A phenylalanine on a strand, flanked by leucine-bearing helices and a loop glycine, is the landmark of this site on the target, a SnoaL-like domain-containing protein. The binder is a nanobody of 124 residues, and numbering runs sequentially along each chain, with no antibody scheme.

The target sequence: MNTIKEKLDDLNQLVLSGKLMEAFEKYYHNDVQMQENANAPTVGKEANRLRELEFLGNITEFRGASVHGVATDENISFVVWRYDYTHKEWGVRNYLQVSVQHWKDGLIAKEHFFYGN

The starting nanobody: EVQLVESGGGLVKPGGSLRLSCAASGFTISLAVMAWFRQAPGKEREFVSAINVLGDTKYADSVKGRFTISRDNAKNSLYLQMNSLRAEDTAVYYCAAVRRILDLDVEEGDVHYWGQGTLVTVSS

Folding the sequences together gives this model.
Amino acid sequence: MNTIKEKLDDLNQLVLSGKLMEAFEKYYHNDVQMQENANAPTVGKEANRLRELEFLGNITEFRGASVHGVATDENISFVVWRYDYTHKEWGVRNYLQVSVQHWKDGLIAKEHFFYGN
Amino acid sequence: EVQLVESGGGLVKPGGSLRLSCAASGFTISLAVMAWFRQAPGKEREFVSAINVLGDTKYADSVKGRFTISRDNAKNSLYLQMNSLRAEDTAVYYCAAVRRILDLDVEEGDVHYWGQGTLVTVSS
């Protein structure tokens, strides 16, 4: 084995190197639920793929992303990200986000993003 | 300091081929939309082609089927393969970087970094 920590490290490196959708296809379950804050989750890999592509298509200036912390437990992981970008509809965004990931059979089955404004 | 340095321009006969290169330093091309523009003498700079982070591409109608944009992320370099060249392809070709992820509708005003250009002359 590849532990959850090893898989997560690979996932994060794919994202940091611009292989965003490769990371998504490789590590996310077909039934994945993804949720932001208290909003309703988006269910299923196809729906989440489209949502991610729509988000990425609306970035008008990307200034960077970095991992500020990682923790793992048996079937759960936590990643603190710093993002700095401008979005067509949301304007300038520079913030910390915590991603909480629940793993099942070596794939992320649920991911919940927490961030302030 | 960000630098984009084009090379590969030159004189070629109609119907010939050239491959342009753009080496980037101080900037990671795998996290950006990269593009080629060109400017013929006395004309405005115009879009030629772009490639996004996922590898999707867009071409100006005048070059579709003849030009191919590509990149090598390991060498941090952008390429333009130009085939079936015509006199109207004569121009200075510019490498351009846009700090976007996916959107390929690149206008001159969207460009964050420009190269110095490389001259392509297509002449009998």

At the outset, the binder's CDR1 lies beside target Ser17, CDR2 rests on target Gly18 and Met21, and CDR3 follows the target from Leu56 in a helix to that phenylalanine, Phe62. Every structure here is predicted, and every verdict on binding is computed from those structures, not measured. Each round modifies the best design so far, called the baseline, and is compared with it.

Round 1 makes the replacement L31W in CDR1, where binder Leu31 only grazes target Leu16, Ser17, Gly18 and Phe62. The predicted effect on binding, judged against the starting design, is a large improvement, and Trp31 enters the baseline. It lies against target Val15, Gly18 and Phe62 and hydrogen-bonds to the backbone of Val15 and Leu16, while binder His112 loses touch with target Glu61. The indole probably fills space that leucine leaves open, and its ring NH offers a donor that leucine lacks.

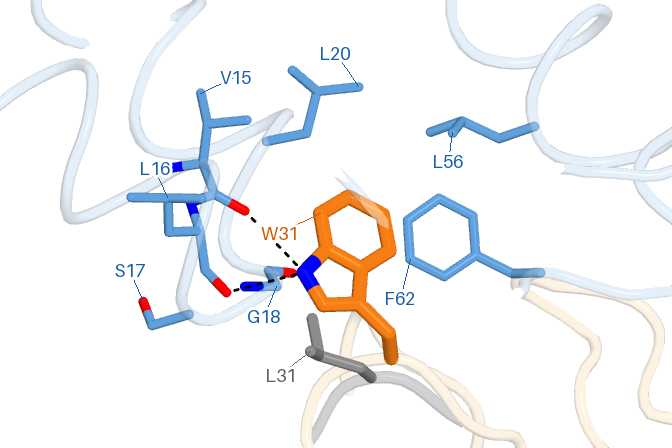
L31W is shown with the old side chain in gray, the new one in orange, and target residues including Val15, Leu16, Gly18 and Phe62 in blue. These views use one predicted model apiece and draw its polar contacts as dashes; the text goes by what most predictions agree on, which may be fewer bonds.

Round 2 tries W31F+L102I. Binder Trp31 holds the contacts just described, and Leu102 in CDR3 leans on target Leu53, Leu56 and Gly57. The way I see it, the pair is a non-event for predicted binding, so the baseline stays. Phe31 touches target Leu16, Gly18, Leu20 and Phe62 without the hydrogen bonds, Ile102 keeps Leu56 and Gly57, and binder Ser30 gains a hydrogen bond to the target's Ser17 backbone. Losses and gains may be cancelling.

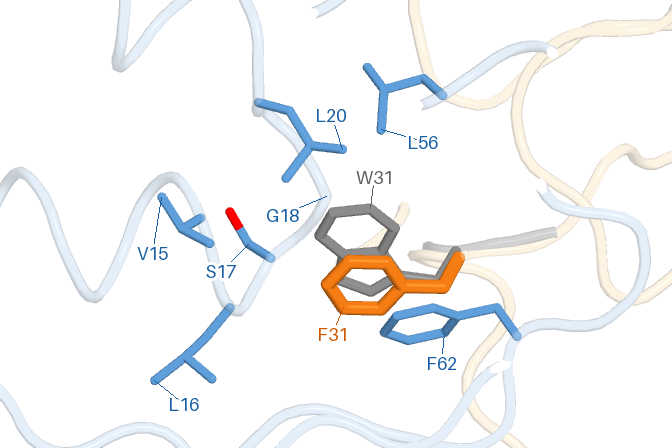
W31F is shown among target Val15, Leu16, Gly18, Leu20 and Phe62.

Round 3 brings L54Y+I101V. Binder Leu54 in CDR2 touches target Met21, while Ile101 in CDR3 sits among target Leu56, Ile59 and Phe62. Computationally, this variant binds much less favorably than the baseline and is dropped. It has no reliable placement on the target, so there are no new contacts to read. Tyrosine could crowd Met21, or valine could underfill the hydrophobic cluster.

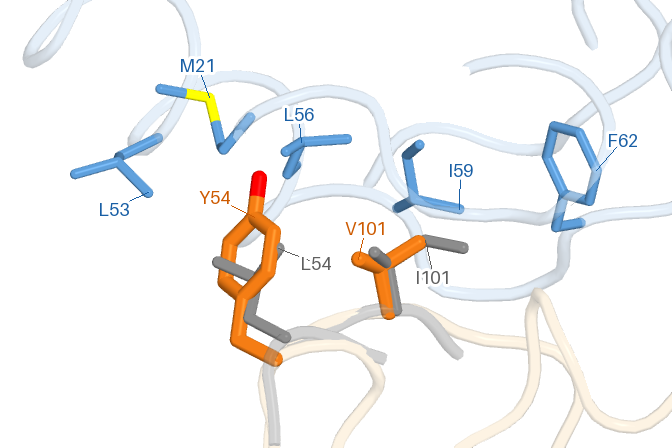
L54Y+I101V appears with target Met21, Leu53, Leu56, Ile59 and Phe62.

Round 4 combines S30G+I101L. Binder Ser30 rests on target Ser17, and Ile101 occupies the same cluster as before. The modelled effect on binding is an improvement over the baseline, and both replacements carry forward. Leu101 keeps isoleucine's partners, while Gly30 merely brushes target Ser17 and Gly18. Nearby, binder Thr28 meets target Ser17, framework Asn73 hydrogen-bonds to that serine's backbone, and binder Leu54 reaches target Leu53, though binder Val53 eases away from Gly18. Glycine may let CDR1 settle differently, or leucine may fit better; the pairing leaves the credit undivided.

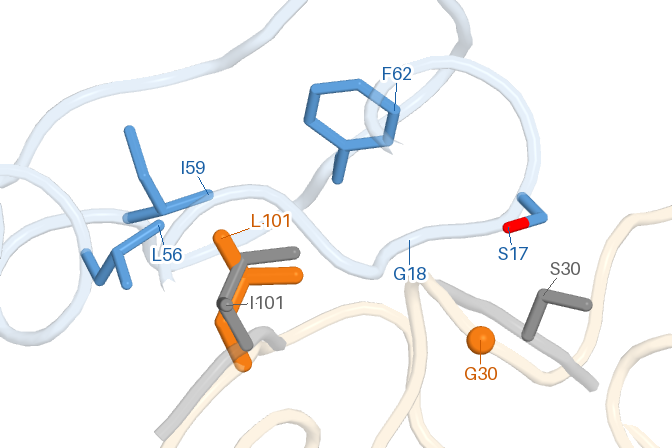
S30G+I101L is drawn with target Ser17, Gly18, Leu56, Ile59 and Phe62.

Round 5 tests L101K, at the binder leucine that contacts target Leu56, Ile59 and Phe62. As I read the prediction, this is a large loss for binding, and Leu101 stays. No dependable complex emerges. The likely cause is the cost of taking a charged amine out of water and placing it among nonpolar side chains.

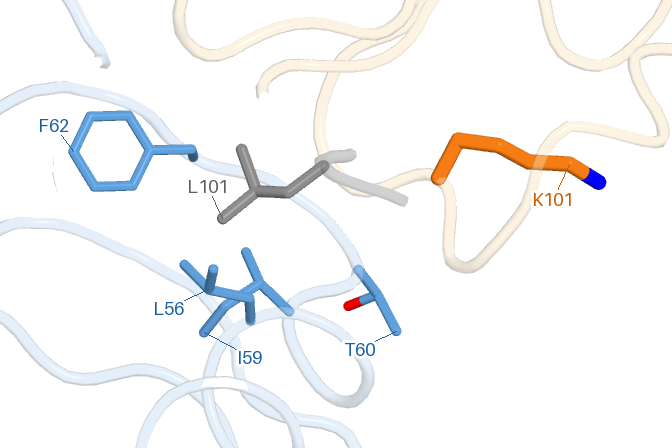
L101K is laid onto the baseline's pose beside target Leu56, Ile59, Thr60 and Phe62.

Round 6 makes G30Q, where binder Gly30 has only faint contact with target Ser17 and Gly18. In the computation, the variant binds far less favorably than the baseline, which keeps glycine. Gln30 touches target Ser17 and hydrogen-bonds to the Leu16 backbone. Binder Trp31 picks up packing against target Leu16 and Leu20 but loses its bond to Val15, while binder Thr28 leaves target Ser17 and binder Leu54 leaves target Leu53. A long side chain here seems to win its contacts by unsettling others.

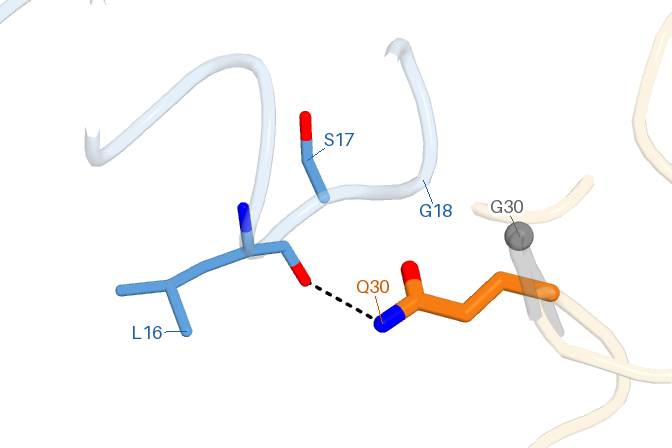
G30Q is shown next to target Leu16, Ser17 and Gly18.

Round 7 pairs T28L+W31M in CDR1. Binder Thr28 touches target Ser17, and Trp31 engages Val15, Leu16, Gly18 and Phe62. The expected effect on binding, judged against the baseline, is a large reduction, so neither is kept. Leu28 finds no lasting partner, and Met31 retains only target Gly18 and Phe62. Binder Asn73 also parts from target Ser17 and Lys19, and binder Leu54 from target Leu53. Giving up a rigid, hydrogen-bonding ring is a plausible cause, although Leu28 may contribute.

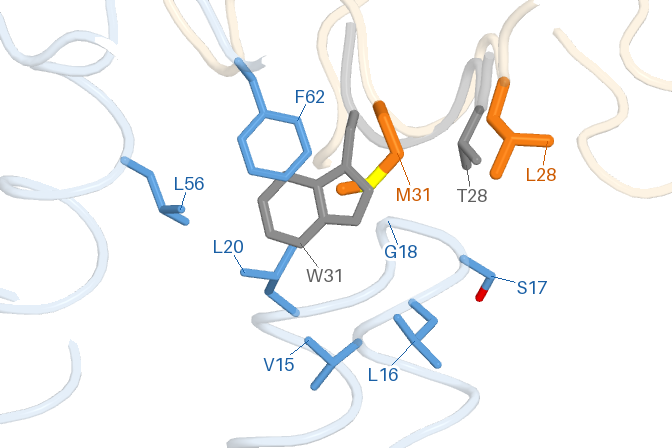
T28L+W31M appears with target Val15, Leu16, Ser17, Gly18 and Phe62.

Round 8 turns to CDR3 with R99F. Binder Arg99 lies against target Glu61, forms a salt bridge with it, and shares a backbone-to-backbone hydrogen bond with Phe62. To my eye, R99F is a loss for predicted binding, and arginine remains. Phe99 preserves the packing and the backbone bond but cannot form the salt bridge, which points to the missing positive charge as the reason.

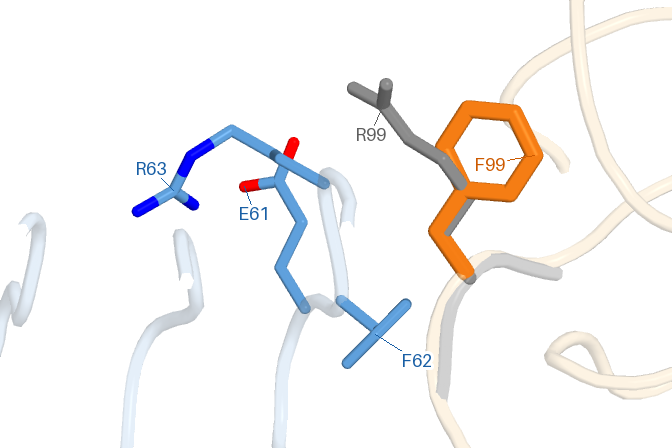
R99F is drawn beside target Glu61, Phe62 and Arg63.

Round 9 alters CDR2 with V53Y+L54R. Binder Val53 skims target Gly18, and binder Leu54 rests on target Met21 and Leu53. Computationally, this variant binds much less favorably than the baseline and is set aside. Its position on the target is uncertain. Arginine may suit that nonpolar helical surface poorly, or tyrosine may be too bulky beside Gly18.

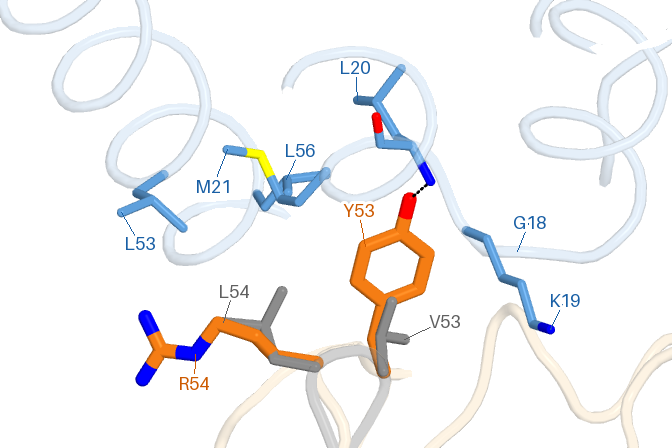
V53Y+L54R is shown with target Gly18, Met21, Leu53 and Leu56.

Round 10 tries L54Y+L102N. Binder Leu54 covers target Met21 and Leu53, and binder Leu102 covers target Leu56 and Gly57. The predicted effect on binding is a steep reduction, leaving the baseline unchanged. Without a trustworthy structure, we can only reason from chemistry: asparagine puts a polar amide where leucine meets a hydrophobic surface, and tyrosine may not fit. Either could be responsible.

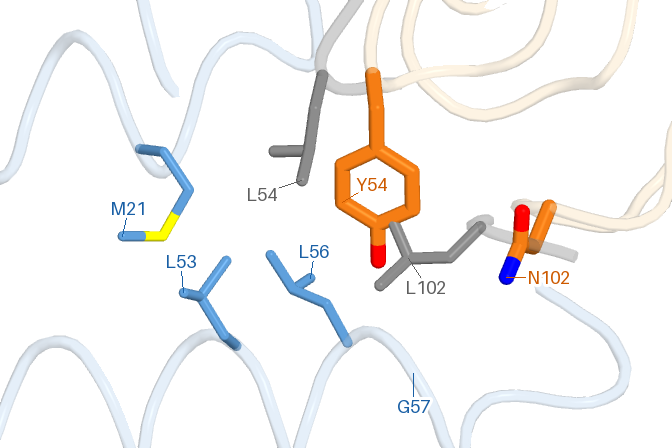
L54Y+L102N appears beside target Met21, Leu53, Leu56 and Gly57.

Round 11 takes W31F alone, replacing the indole that packs against target Val15, Gly18 and Phe62 and bonds to the Val15 and Leu16 backbone. The way I see it, this is a loss for modelled binding, so Trp31 stays. Phe31 again contacts target Leu16, Gly18, Leu20 and Phe62 without hydrogen bonds, while binder Leu54 loses target Leu53 and binder Asn73 loses target Lys19. The indole's donor probably helps. In round 2, Ile102 or the different background, which includes Ser30, may compensate for its absence.

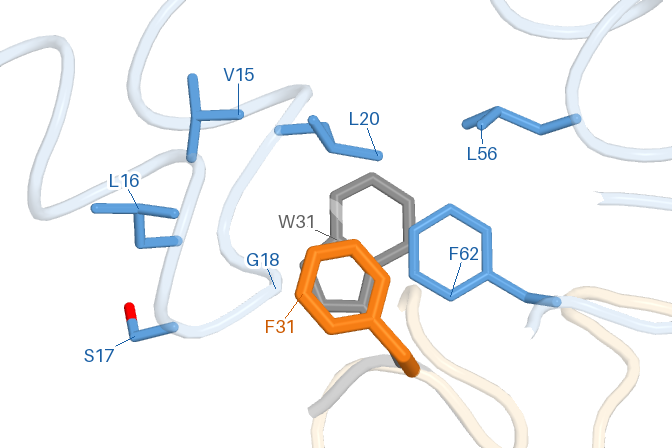
W31F is drawn with target Val15, Leu16, Gly18, Leu20 and Phe62.

Round 12 makes R100M, where binder Arg100 lies against target Thr60. Computationally, the variant binds comparably to the baseline and is not adopted. Met100 keeps the Thr60 contact, suggesting that this position needs no charge. Binder Asn73 loses target Lys19 at no evident cost.

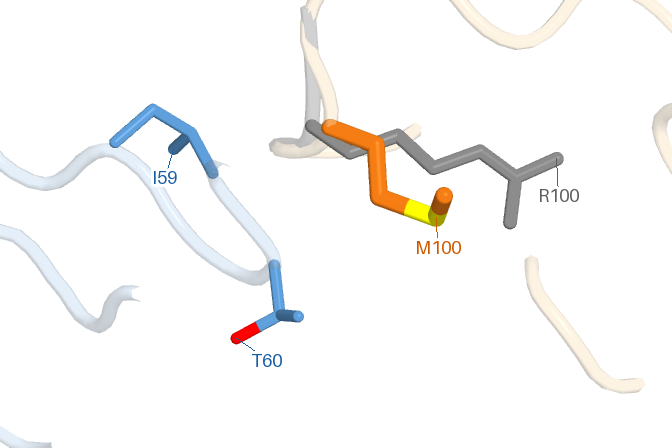
R100M is shown beside target Ile59 and Thr60.

Round 13 replaces both arginines with R99K+R100A. Binder Arg99 engages target Glu61 and the Phe62 backbone, and Arg100 touches Thr60. The computed effect on binding, judged against the baseline, is neutral, and the arginines stay. Lys99 reproduces the packing, salt bridge and backbone bond, and even Ala100 still reaches target Thr60. Alongside round 8, this suggests that charge matters at position 99, whereas position 100 asks little of its side chain.

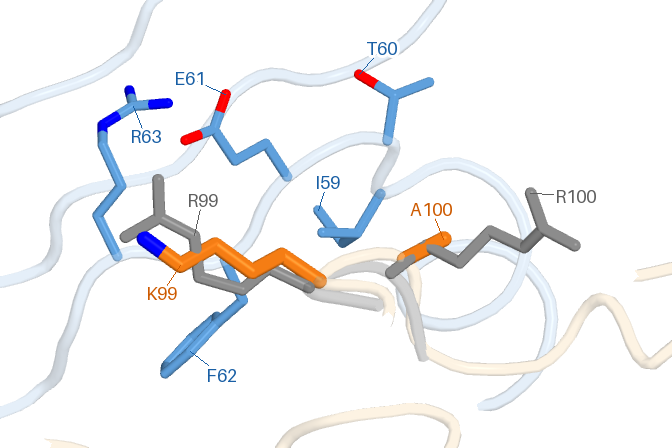
R99K+R100A appears along the target stretch from Ile59 to Arg63.

Round 14 tests T28Y, at the binder threonine resting on target Ser17. I read the prediction as a loss for binding, and Thr28 is retained. Tyr28 still touches Ser17 and adds a hydrogen bond to its backbone, but binder Leu54 separates from target Leu53 and binder Asn73 from target Lys19. The larger ring may shift the nanobody enough to outweigh the new bond, though the contacts do not settle this.

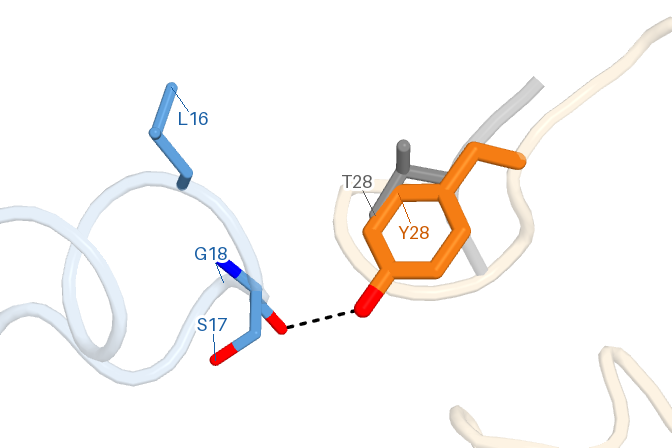
T28Y is drawn near target Leu16, Ser17 and Gly18.

Round 15 makes V53M, where binder Val53 scarcely reaches target Gly18. Computationally, the nanobody carrying V53M binds more favorably than the baseline and takes its place. Met53 packs against both Gly18 and Leu56 of the target. Its longer, flexible side chain probably spans a gap between loop and helix that valine is too short to cover.

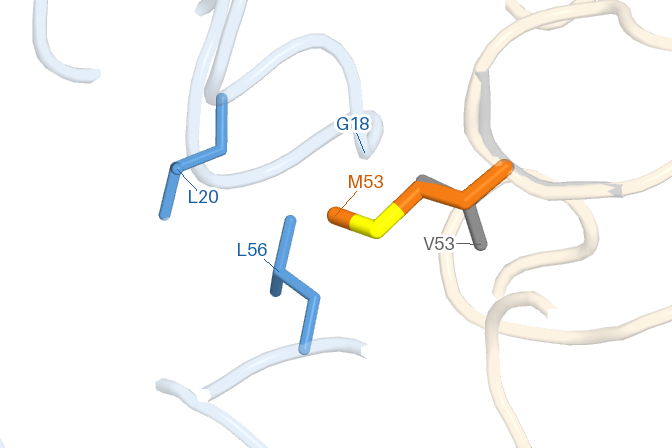
V53M is shown with target Gly18, Leu20 and Leu56.

Round 16 combines L54Y+R99H. Binder Leu54 contacts target Met21 and Leu53, while Arg99 pairs with target Glu61 and the Phe62 backbone. The predicted effect on binding is a large reduction, and the baseline holds. The model yields no convincing arrangement of the complex. Histidine, mostly uncharged at neutral pH, would probably forfeit the salt bridge. Tyr54 is also suspect, since every variant carrying it fares badly, but none isolates it.

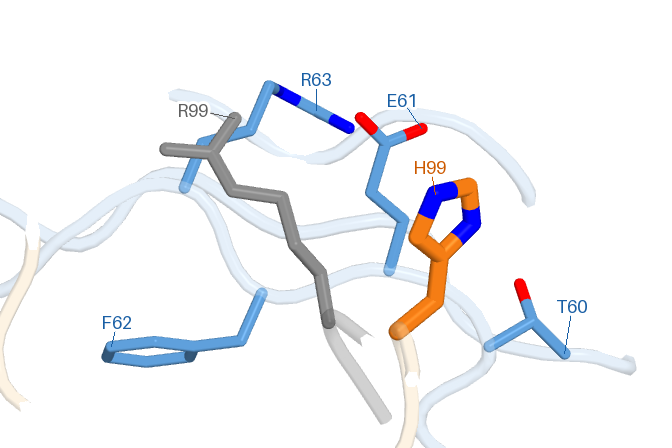
R99H appears beside target Thr60, Glu61, Phe62 and Arg63.

Round 17 tries L101Y, at the binder leucine nestled among target Leu56, Ile59 and Phe62. The way I see it, this is a large loss for predicted binding, and leucine stays. The variant cannot be placed with any assurance. Since both isoleucine and leucine fit here, the cluster probably prefers a medium aliphatic side chain to a broad ring with a polar tip.

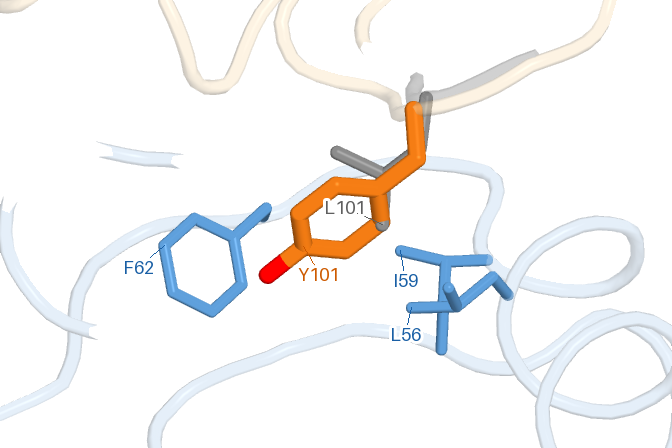
L101Y is drawn among target Leu56, Ile59 and Phe62.

The best design overall is the baseline from round 15, carrying S30G+L31W+V53M+I101L. It is predicted to bind far better than the starting nanobody, and its interface is modelled with confidence.

Its sequence: EVQLVESGGGLVKPGGSLRLSCAASGFTIGWAVMAWFRQAPGKEREFVSAINMLGDTKYADSVKGRFTISRDNAKNSLYLQMNSLRAEDTAVYYCAAVRRLLDLDVEEGDVHYWGQGTLVTVSS

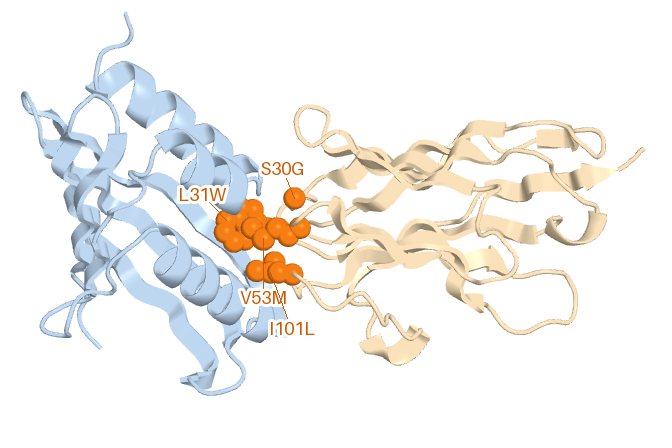
The whole final complex shows the target in pale blue, the binder in pale orange, and the side chains that differ from the start as orange spheres.

For this target, the predictions favor well-fitted hydrophobic side chains around its Phe62 and Leu56, supported by specific polar contacts. Binder position 31 does best with tryptophan, which both packs against target Phe62 and bonds to the backbone of Val15 and Leu16. Position 101 suits leucine or isoleucine, and position 53 gains from methionine's reach to target Gly18 and Leu56. Leucines at binder positions 54 and 102 cover the target's helices, although neither is varied alone. Position 99 favors arginine or lysine opposite target Glu61, while position 100 is permissive. Near target Ser17, the favored arrangement is compact, with binder Thr28 and Gly30 and a hydrogen bond from framework Asn73.

The predictions argue against lysine or tyrosine at binder position 101, a long side chain at 30, a large ring at 28, and loss of the positive charge at 99. With less certainty, because the evidence comes from paired replacements, they also discourage tyrosine or arginine at 54, tyrosine at 53, and asparagine at 102.